Designing a minibinder for a peptidyl-prolyl cis-trans isomerase

The target was a peptidyl-prolyl cis-trans isomerase, with this sequence: MCIDPSRTYTAEINTNKGISDVALDLKAAPNTVNNFVFLARNHYFDNLTFHRIVPGFVLQGGDPEGTGAGGPGYTIADELPEAGQYKLGSLAMANSGPNTNGSQFFIVSGDQGAQLDPQYSLFGQVTNGLDVVSQIDALGTPGDGKPAEPITMSSVTIKES

The starting design was a 63-residue minibinder: MSEEIELKVLRVQLAYLLYNGDPEKFEKKVKKRYKKLKKKYGSKHKDFLDFIEEQFKKNGIKV

A model of the two together, with the target as the first chain:
Amino acid sequence: MCIDPSRTYTAEINTNKGISDVALDLKAAPNTVNNFVFLARNHYFDNLTFHRIVPGFVLQGGDPEGTGAGGPGYTIADELPEAGQYKLGSLAMANSGPNTNGSQFFIVSGDQGAQLDPQYSLFGQVTNGLDVVSQIDALGTPGDGKPAEPITMSSVTIKES
Amino acid sequence: MSEEIELKVLRVQLAYLLYNGDPEKFEKKVKKRYKKLKKKYGSKHKDFLDFIEEQFKKNGIKV
């Protein structure tokens, strides 16, 4: 593991629409947080997009292909929450079935996302910049989620304390 | 996907392979990406791809 479970980890997600700060939940999802930190520290997310944005549901990104089909070439096992734990600003891993987590993740942007069944590894919470999440959410489309303009993560910076 | 992102994914895959051990299937994926990008970008990004090849050799990974 590249993380120390006795320490606190936060992420700063810097986008062309502003900055959101995220508390990473090592207690709930230690291996998922370790993977996210590994990818972020290796600059994996730099210049990747939020390619699917469905208003009131989720902002989804972290796919180097920008299609919903891409990832880092490896998978990690699920670390699932109890039912009813998603809320506005929750970070969870996207997947294509059990134990298929790669690098794609989503931020819950409204009530539709908060009602997801507990099939996604919940690993973080936005603690600052929900206004940025709301601004990005407004640029999405119902249904296919194609954003009105490109939403790019210029960096994801990890802070350890 | 831009060429810079394609090359970055290869670098990060190699980093993962070297630090987390290797299921045989993942090593094959990393080699396949290297060969594809060497064919596509071998002259344009020669220094980067030579560095990747050197890391394979240094760590006993035959390509």

All structures and outcomes here came from comparing computed models of the complex, not from measurements.

The first design, K29Y, yielded a binder predicted to grip the target far less firmly than the starting sequence, which remained the incumbent. Lys29, in the binder's second helix, had hydrogen-bonded to the backbone of target Gly73. With tyrosine there, the binder could not be placed reliably. A flexible lysine suits a backbone carbonyl, and a rigid ring may have been unable to reach it the same way.

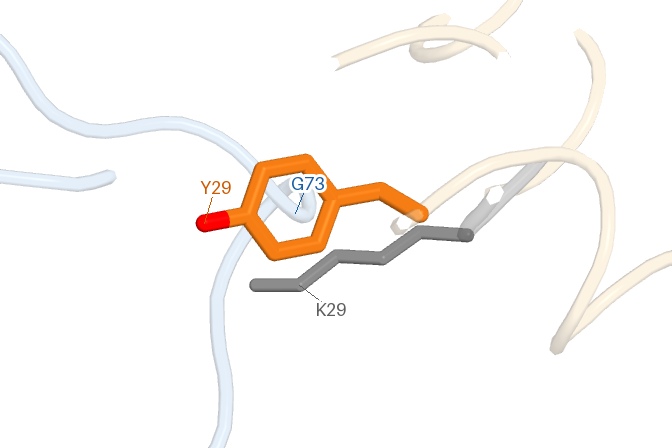
K29Y beside target Gly73, with the old side chain in gray, the new one in orange and the target in blue. Each close-up shows one of several predicted models, with close polar atoms joined by dashes; some don't hold up in repeat predictions, and the text doesn't count them.

The I5T+R11K variant was dropped, with weaker predicted binding. In the binder's first helix, Ile5 had rested against target Leu48 and Pro64, and the smaller threonine reached only Pro64. Binder Arg11 had hydrogen-bonded to the backbone of target Asn42, whereas lysine found no lasting partner. Either loss could have contributed.

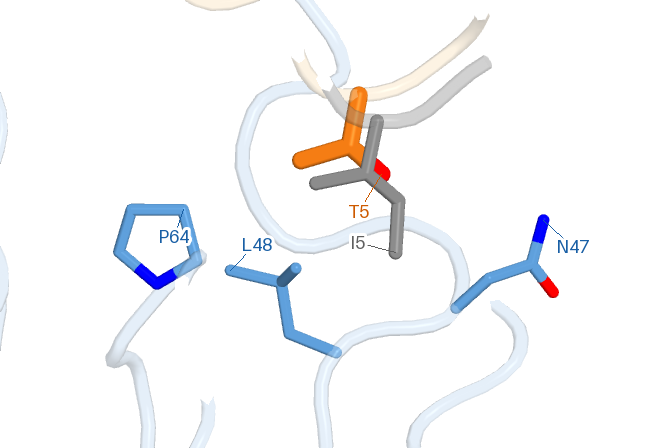
I5T with target Asn47, Leu48 and Pro64.

Y16H was predicted to lower affinity. Tyr16, in the binder's first helix, lay against target Phe38 and Tyr74, and histidine kept both partners. Nearby, binder Ala15 gained contact with Phe38 while binder Val12 lost target Asn42. A smaller, more polar ring may have been a poorer match for this aromatic patch.

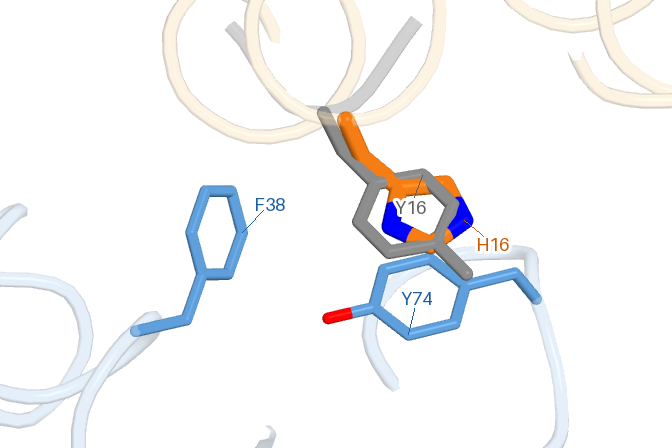
Y16H with target Phe38 and Tyr74.

A15L+Y19E+F26L gave a binder modelled to hold the target more firmly, and it became the incumbent. In the first helix, Leu15 packed against target Phe38, which alanine had only grazed, while Glu19 just brushed the target's Met1. In the second helix, Leu26 kept target Gly73 but gave up Tyr74.

Elsewhere, binder Glu24 gained packing and hydrogen bonding with target Thr75, binder Val12 traded target Asn42 for Phe38, and binder Lys8 lost its hold on target Tyr44. Better nonpolar cover for Phe38 is a plausible benefit, but none of the three substitutions was tested alone.

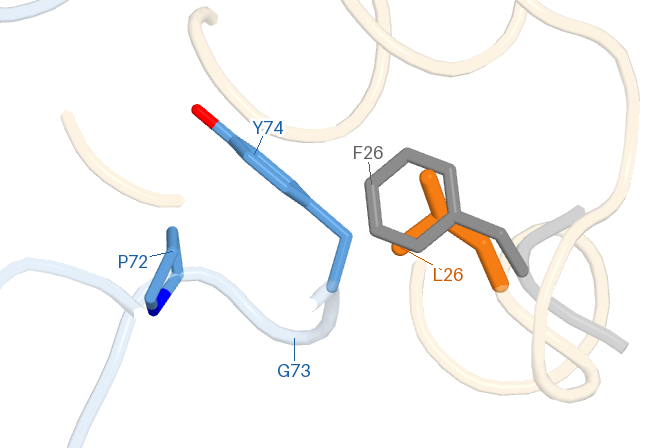
F26L with target Pro72, Gly73 and Tyr74.

The L15Y+Y16F+E24I variant was discarded, as its predicted binding was far worse. No dependable arrangement of the complex emerged. The substitutions altered two binder side chains on target Phe38 and replaced the loop glutamate that bonded to target Thr75, so the damage could not be assigned to any one of them.

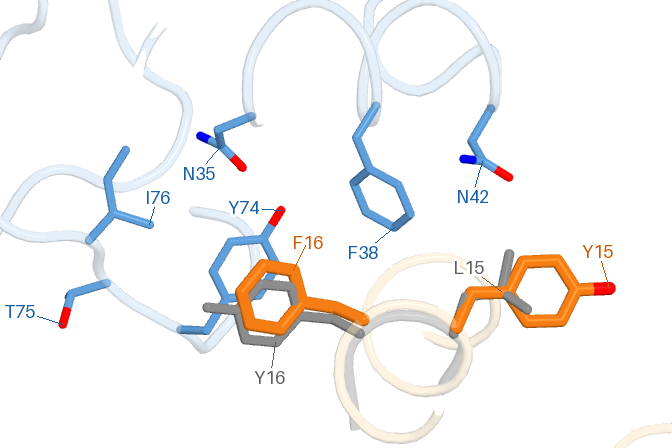
Y16F and L15Y with target residues including Phe38, Asn42 and Tyr74.

M1L+L15Y+Y16V was computed to reduce affinity sharply. Binder Met1 had lain against target Pro64 and Glu65, and binder Leu15 and Tyr16 had covered target Phe38, but the new complex was too uncertain for its contacts to be read. A bulkier residue at 15 beside a shorter one at 16 may have fitted the aromatic patch poorly.

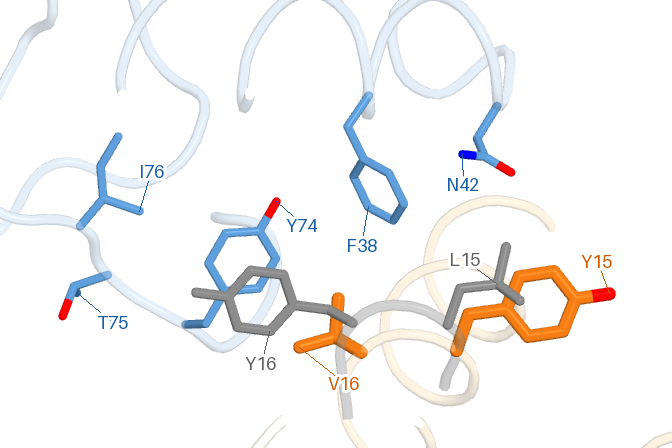
Y16V and L15Y with target residues including Phe38, Asn42 and Tyr74.

L15Q+Y16N+E24D produced a binder with a far looser predicted grip than the incumbent's. Its position on the target was unresolved. Polar amides would be expected to cover target Phe38 and Tyr74 less well than leucine and tyrosine, and the shorter aspartate might have fallen short of target Thr75, though these effects were not separated.

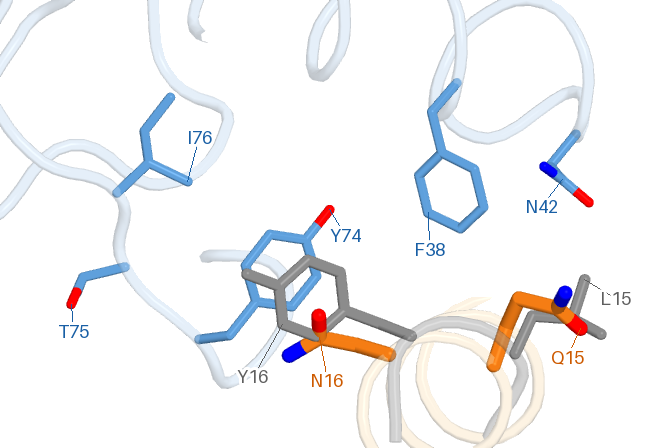
Y16N and L15Q with target residues including Phe38, Tyr74 and Thr75.

The I5L variant was rejected for much weaker modelled binding. Leucine kept the contact with target Leu48 but lost Pro64. Since leucine and isoleucine are the same size and differ in where they branch, the result suggested that shape, and with it the reach to Pro64, mattered more than greasiness alone.

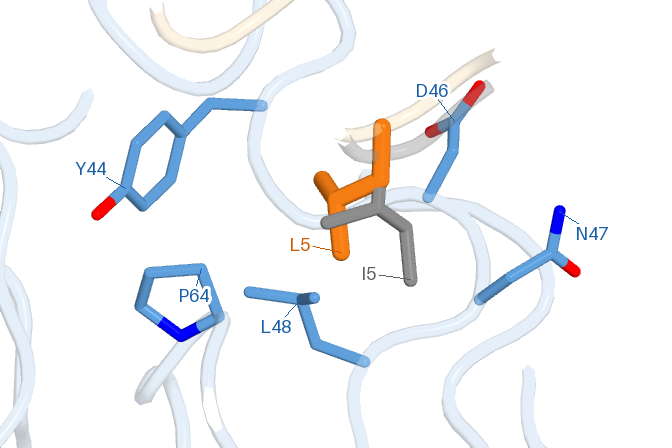
I5L with target residues including Tyr44, Leu48 and Pro64.

E24L came out as affinity-lowering in the prediction. From its loop, binder Glu24 had packed against target Thr75 and hydrogen-bonded to both its backbone and its side chain. Leucine's side chain can form neither bond and hardly reached the threonine, which probably explains the setback.

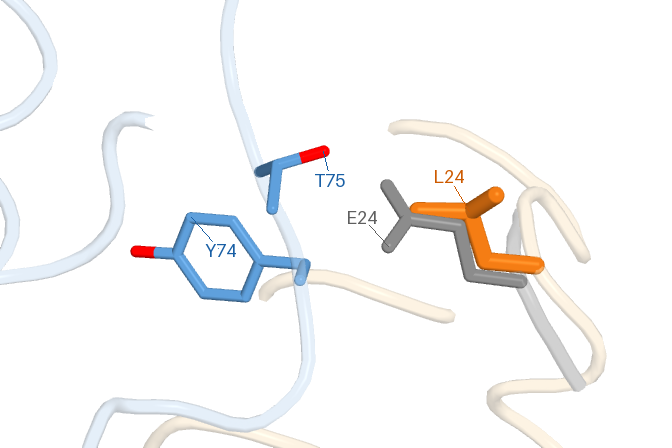
E24L with target Tyr74 and Thr75.

M1Q+R11F yielded a binder expected to hold on less firmly. At the binder's N-terminus, glutamine lay against target Asn47, leaving methionine's former partners, target Pro64 and Glu65. Binder Arg11 only skimmed target Asn42 in this incumbent, and phenylalanine did the same. The lost methionine packing was the more visible change, although it was not isolated.

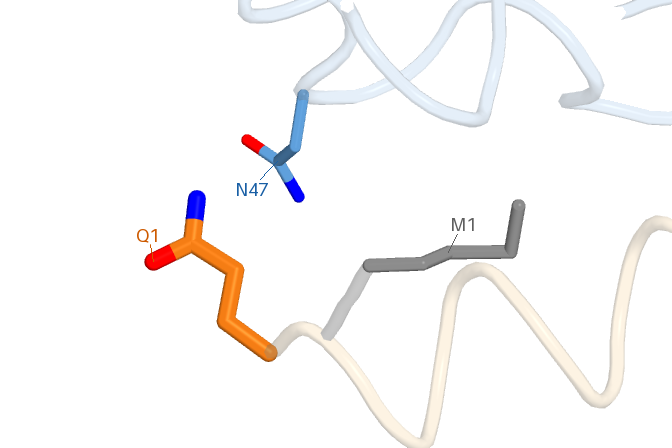
M1Q near target Asn47, with the old binder laid onto the new pose.

The I5T+R11K pair, now tried on top of A15L+Y19E+F26L, was a keeper, with better predicted binding. As before, binder Thr5 retained target Pro64 and gave up Leu48. This time, however, binder Arg11 had no hydrogen bond to lose, and lysine simply brushed target Asn42 in its place. That may have made the pair less costly, but the contacts did not explain an actual gain. Both substitutions joined the incumbent.

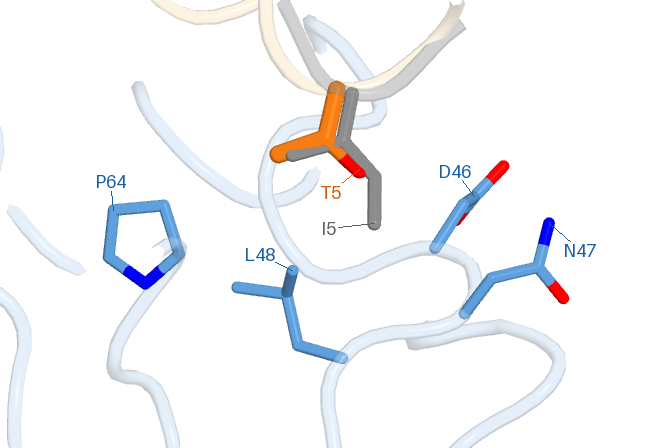
I5T with target Asp46, Asn47, Leu48 and Pro64.

E24W was predicted to weaken affinity. Binder Glu24 now touched target Tyr74 as well as bonding to Thr75, whereas tryptophan made only glancing contact with Thr75. Like leucine, the large ring apparently could not stand in for a carboxylate that accepts hydrogen bonds.

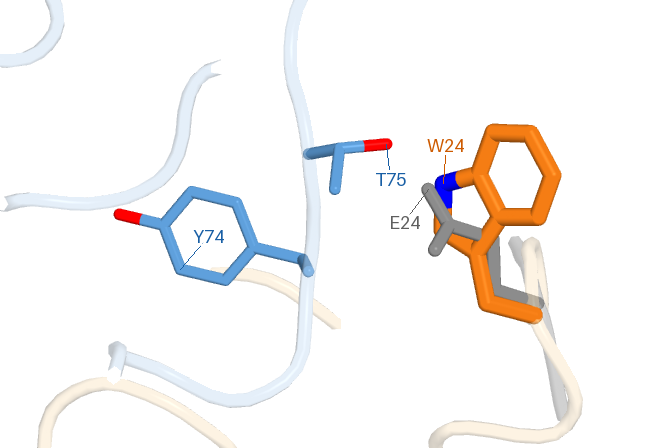
E24W with target Tyr74 and Thr75.

K29L left the binder with a weaker computed grip than the incumbent's. Leucine lost the hydrogen bond to the backbone of target Gly73 and made no consistent contact of its own. Binder Gln13 shifted its bond from target Pro72 to Gly73, and binder Tyr16 lost target Phe38. Together with K29Y, this suggested a need for a long, flexible hydrogen-bond donor at position 29.

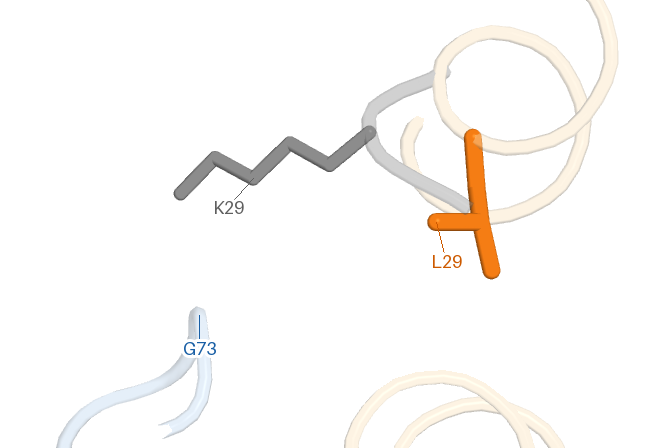
K29L with target Gly73.

The Y16R variant was set aside for poorer predicted binding. Arginine lay against target Phe38 and Tyr74 just as tyrosine had, so the contacts alone did not explain the decline. As with histidine, a more polar side chain may have suited these rings less well, and partly burying a charge usually carries a cost.

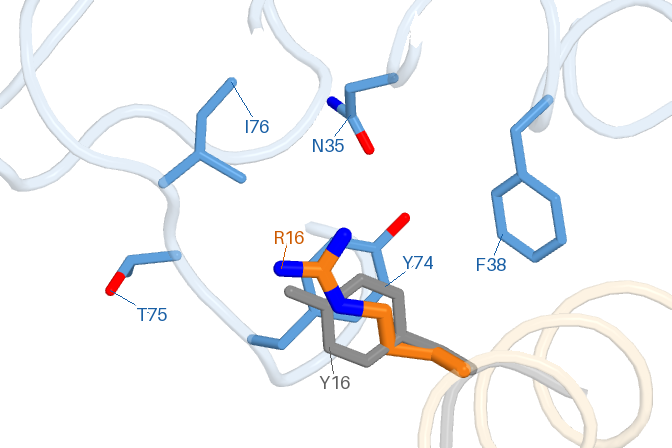
Y16R with target residues including Phe38, Tyr74 and Thr75.

E4K+Q13R, with both changes in the first helix, was modelled as affinity-lowering. Binder Glu4 had scarcely met target Asn47, and lysine found no regular partner. Binder Gln13 had packed against target Pro72 and hydrogen-bonded to its backbone, while arginine merely rested on Gly73. Binder Glu24 also lost its bonds to target Thr75. Those missing bonds were a likely cause, though the charge reversal at position 4 could have contributed.

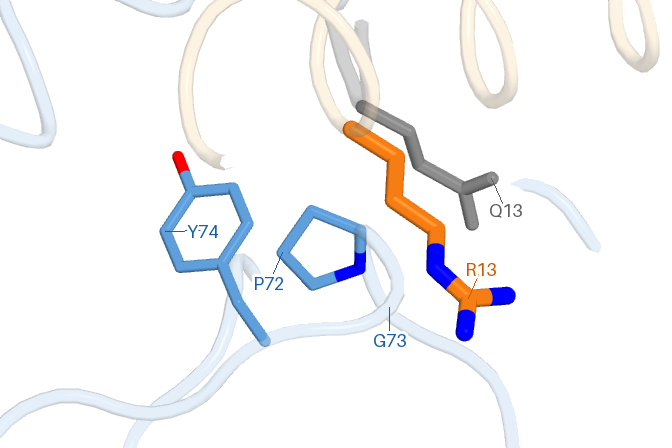
Q13R with target Pro72, Gly73 and Tyr74.

Y16H+E24F gave a binder predicted to grip less firmly than the incumbent. Binder His16 kept target Tyr74 but lost Phe38, and binder Phe24 retained none of glutamate's packing or hydrogen bonds. The result agreed with the earlier single substitutions at both positions, so each change may have played a part.

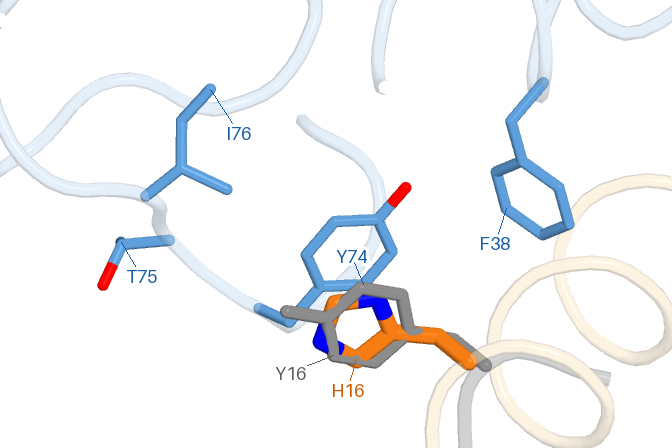
Y16H with target Phe38, Tyr74, Thr75 and Ile76.

The K8A variant was kept for its better computed binding and became the incumbent. Lys8, in the binder's first helix, had rested on target His43 and hydrogen-bonded to the backbones of His43 and Asp46. Alanine only grazed target Asn42, His43 and Tyr44, but binder Val9 gained packing with Tyr44 and binder Val12 with Asn42. Removing the long, charged side chain may have let the helix settle closer, a benefit that apparently outweighed the lost bonds.

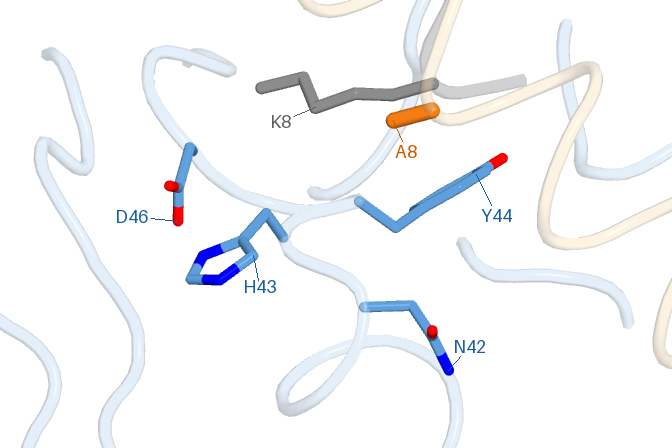
K8A with target Asn42, His43, Tyr44 and Asp46.

V12M+Y16V was predicted to lower affinity greatly. In the binder's first helix, Val12 had nestled among target Phe38, Leu39, Asn42 and Tyr44, while Tyr16 spanned target Phe38 and Tyr74. The variant had no trustworthy placement on the target. Methionine may have crowded a snug site while valine left the aromatic patch uncovered, but neither was tried alone.

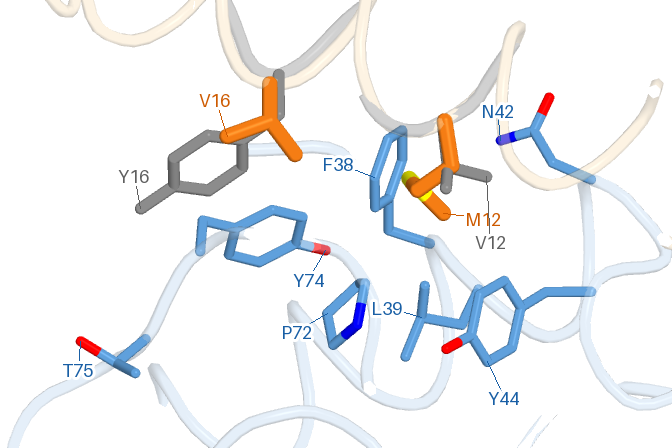
V12M and Y16V with target residues including Phe38, Leu39, Tyr44 and Tyr74, with the variant laid onto the earlier design's pose.

The best design overall was therefore the K8A incumbent, carrying I5T+K8A+R11K+A15L+Y19E+F26L. It had a confidently modelled interface and was predicted to bind far better than the starting design. Its sequence was: MSEETELAVLKVQLLYLLENGDPEKLEKKVKKRYKKLKKKYGSKHKDFLDFIEEQFKKNGIKV

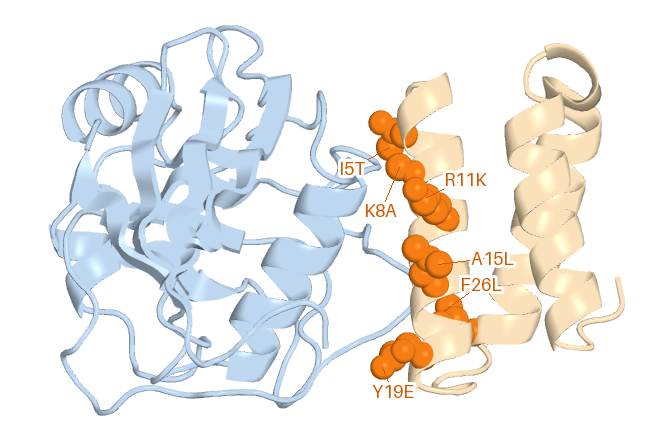
The whole final complex, with the target in pale blue, the binder in pale orange and the side chains that differ from the start as orange spheres.

Against this target, the predictions favored a largely nonpolar face on the binder's first helix. A compact Val12 sat among target Phe38, Leu39, Asn42 and Tyr44, Leu15 covered target Phe38, and the large aromatic ring of Tyr16 bridged target Phe38 and Tyr74. Binder Met1, Thr5 and Val9 gathered around target Pro64, with a beta-branched side chain apparently preferred at position 5. A small residue at position 8 seemed to help the neighbouring valines pack.

The predictions also favored polar side chains able to reach the target's loop from Pro72 to Thr75. Binder Gln13 and Lys29 bonded to the backbones of target Pro72 and Gly73, and binder Glu24 to target Thr75, with binder Leu26 resting on Gly73 beside them. The changes to avoid were nonpolar or aromatic replacements at binder positions 24 and 29, smaller or charged residues at 16, and leucine at 5. Changing 15 and 16 together fared badly each time, though always alongside a third substitution. Context mattered as well, since I5T+R11K was predicted to hurt the starting design and to help a later one.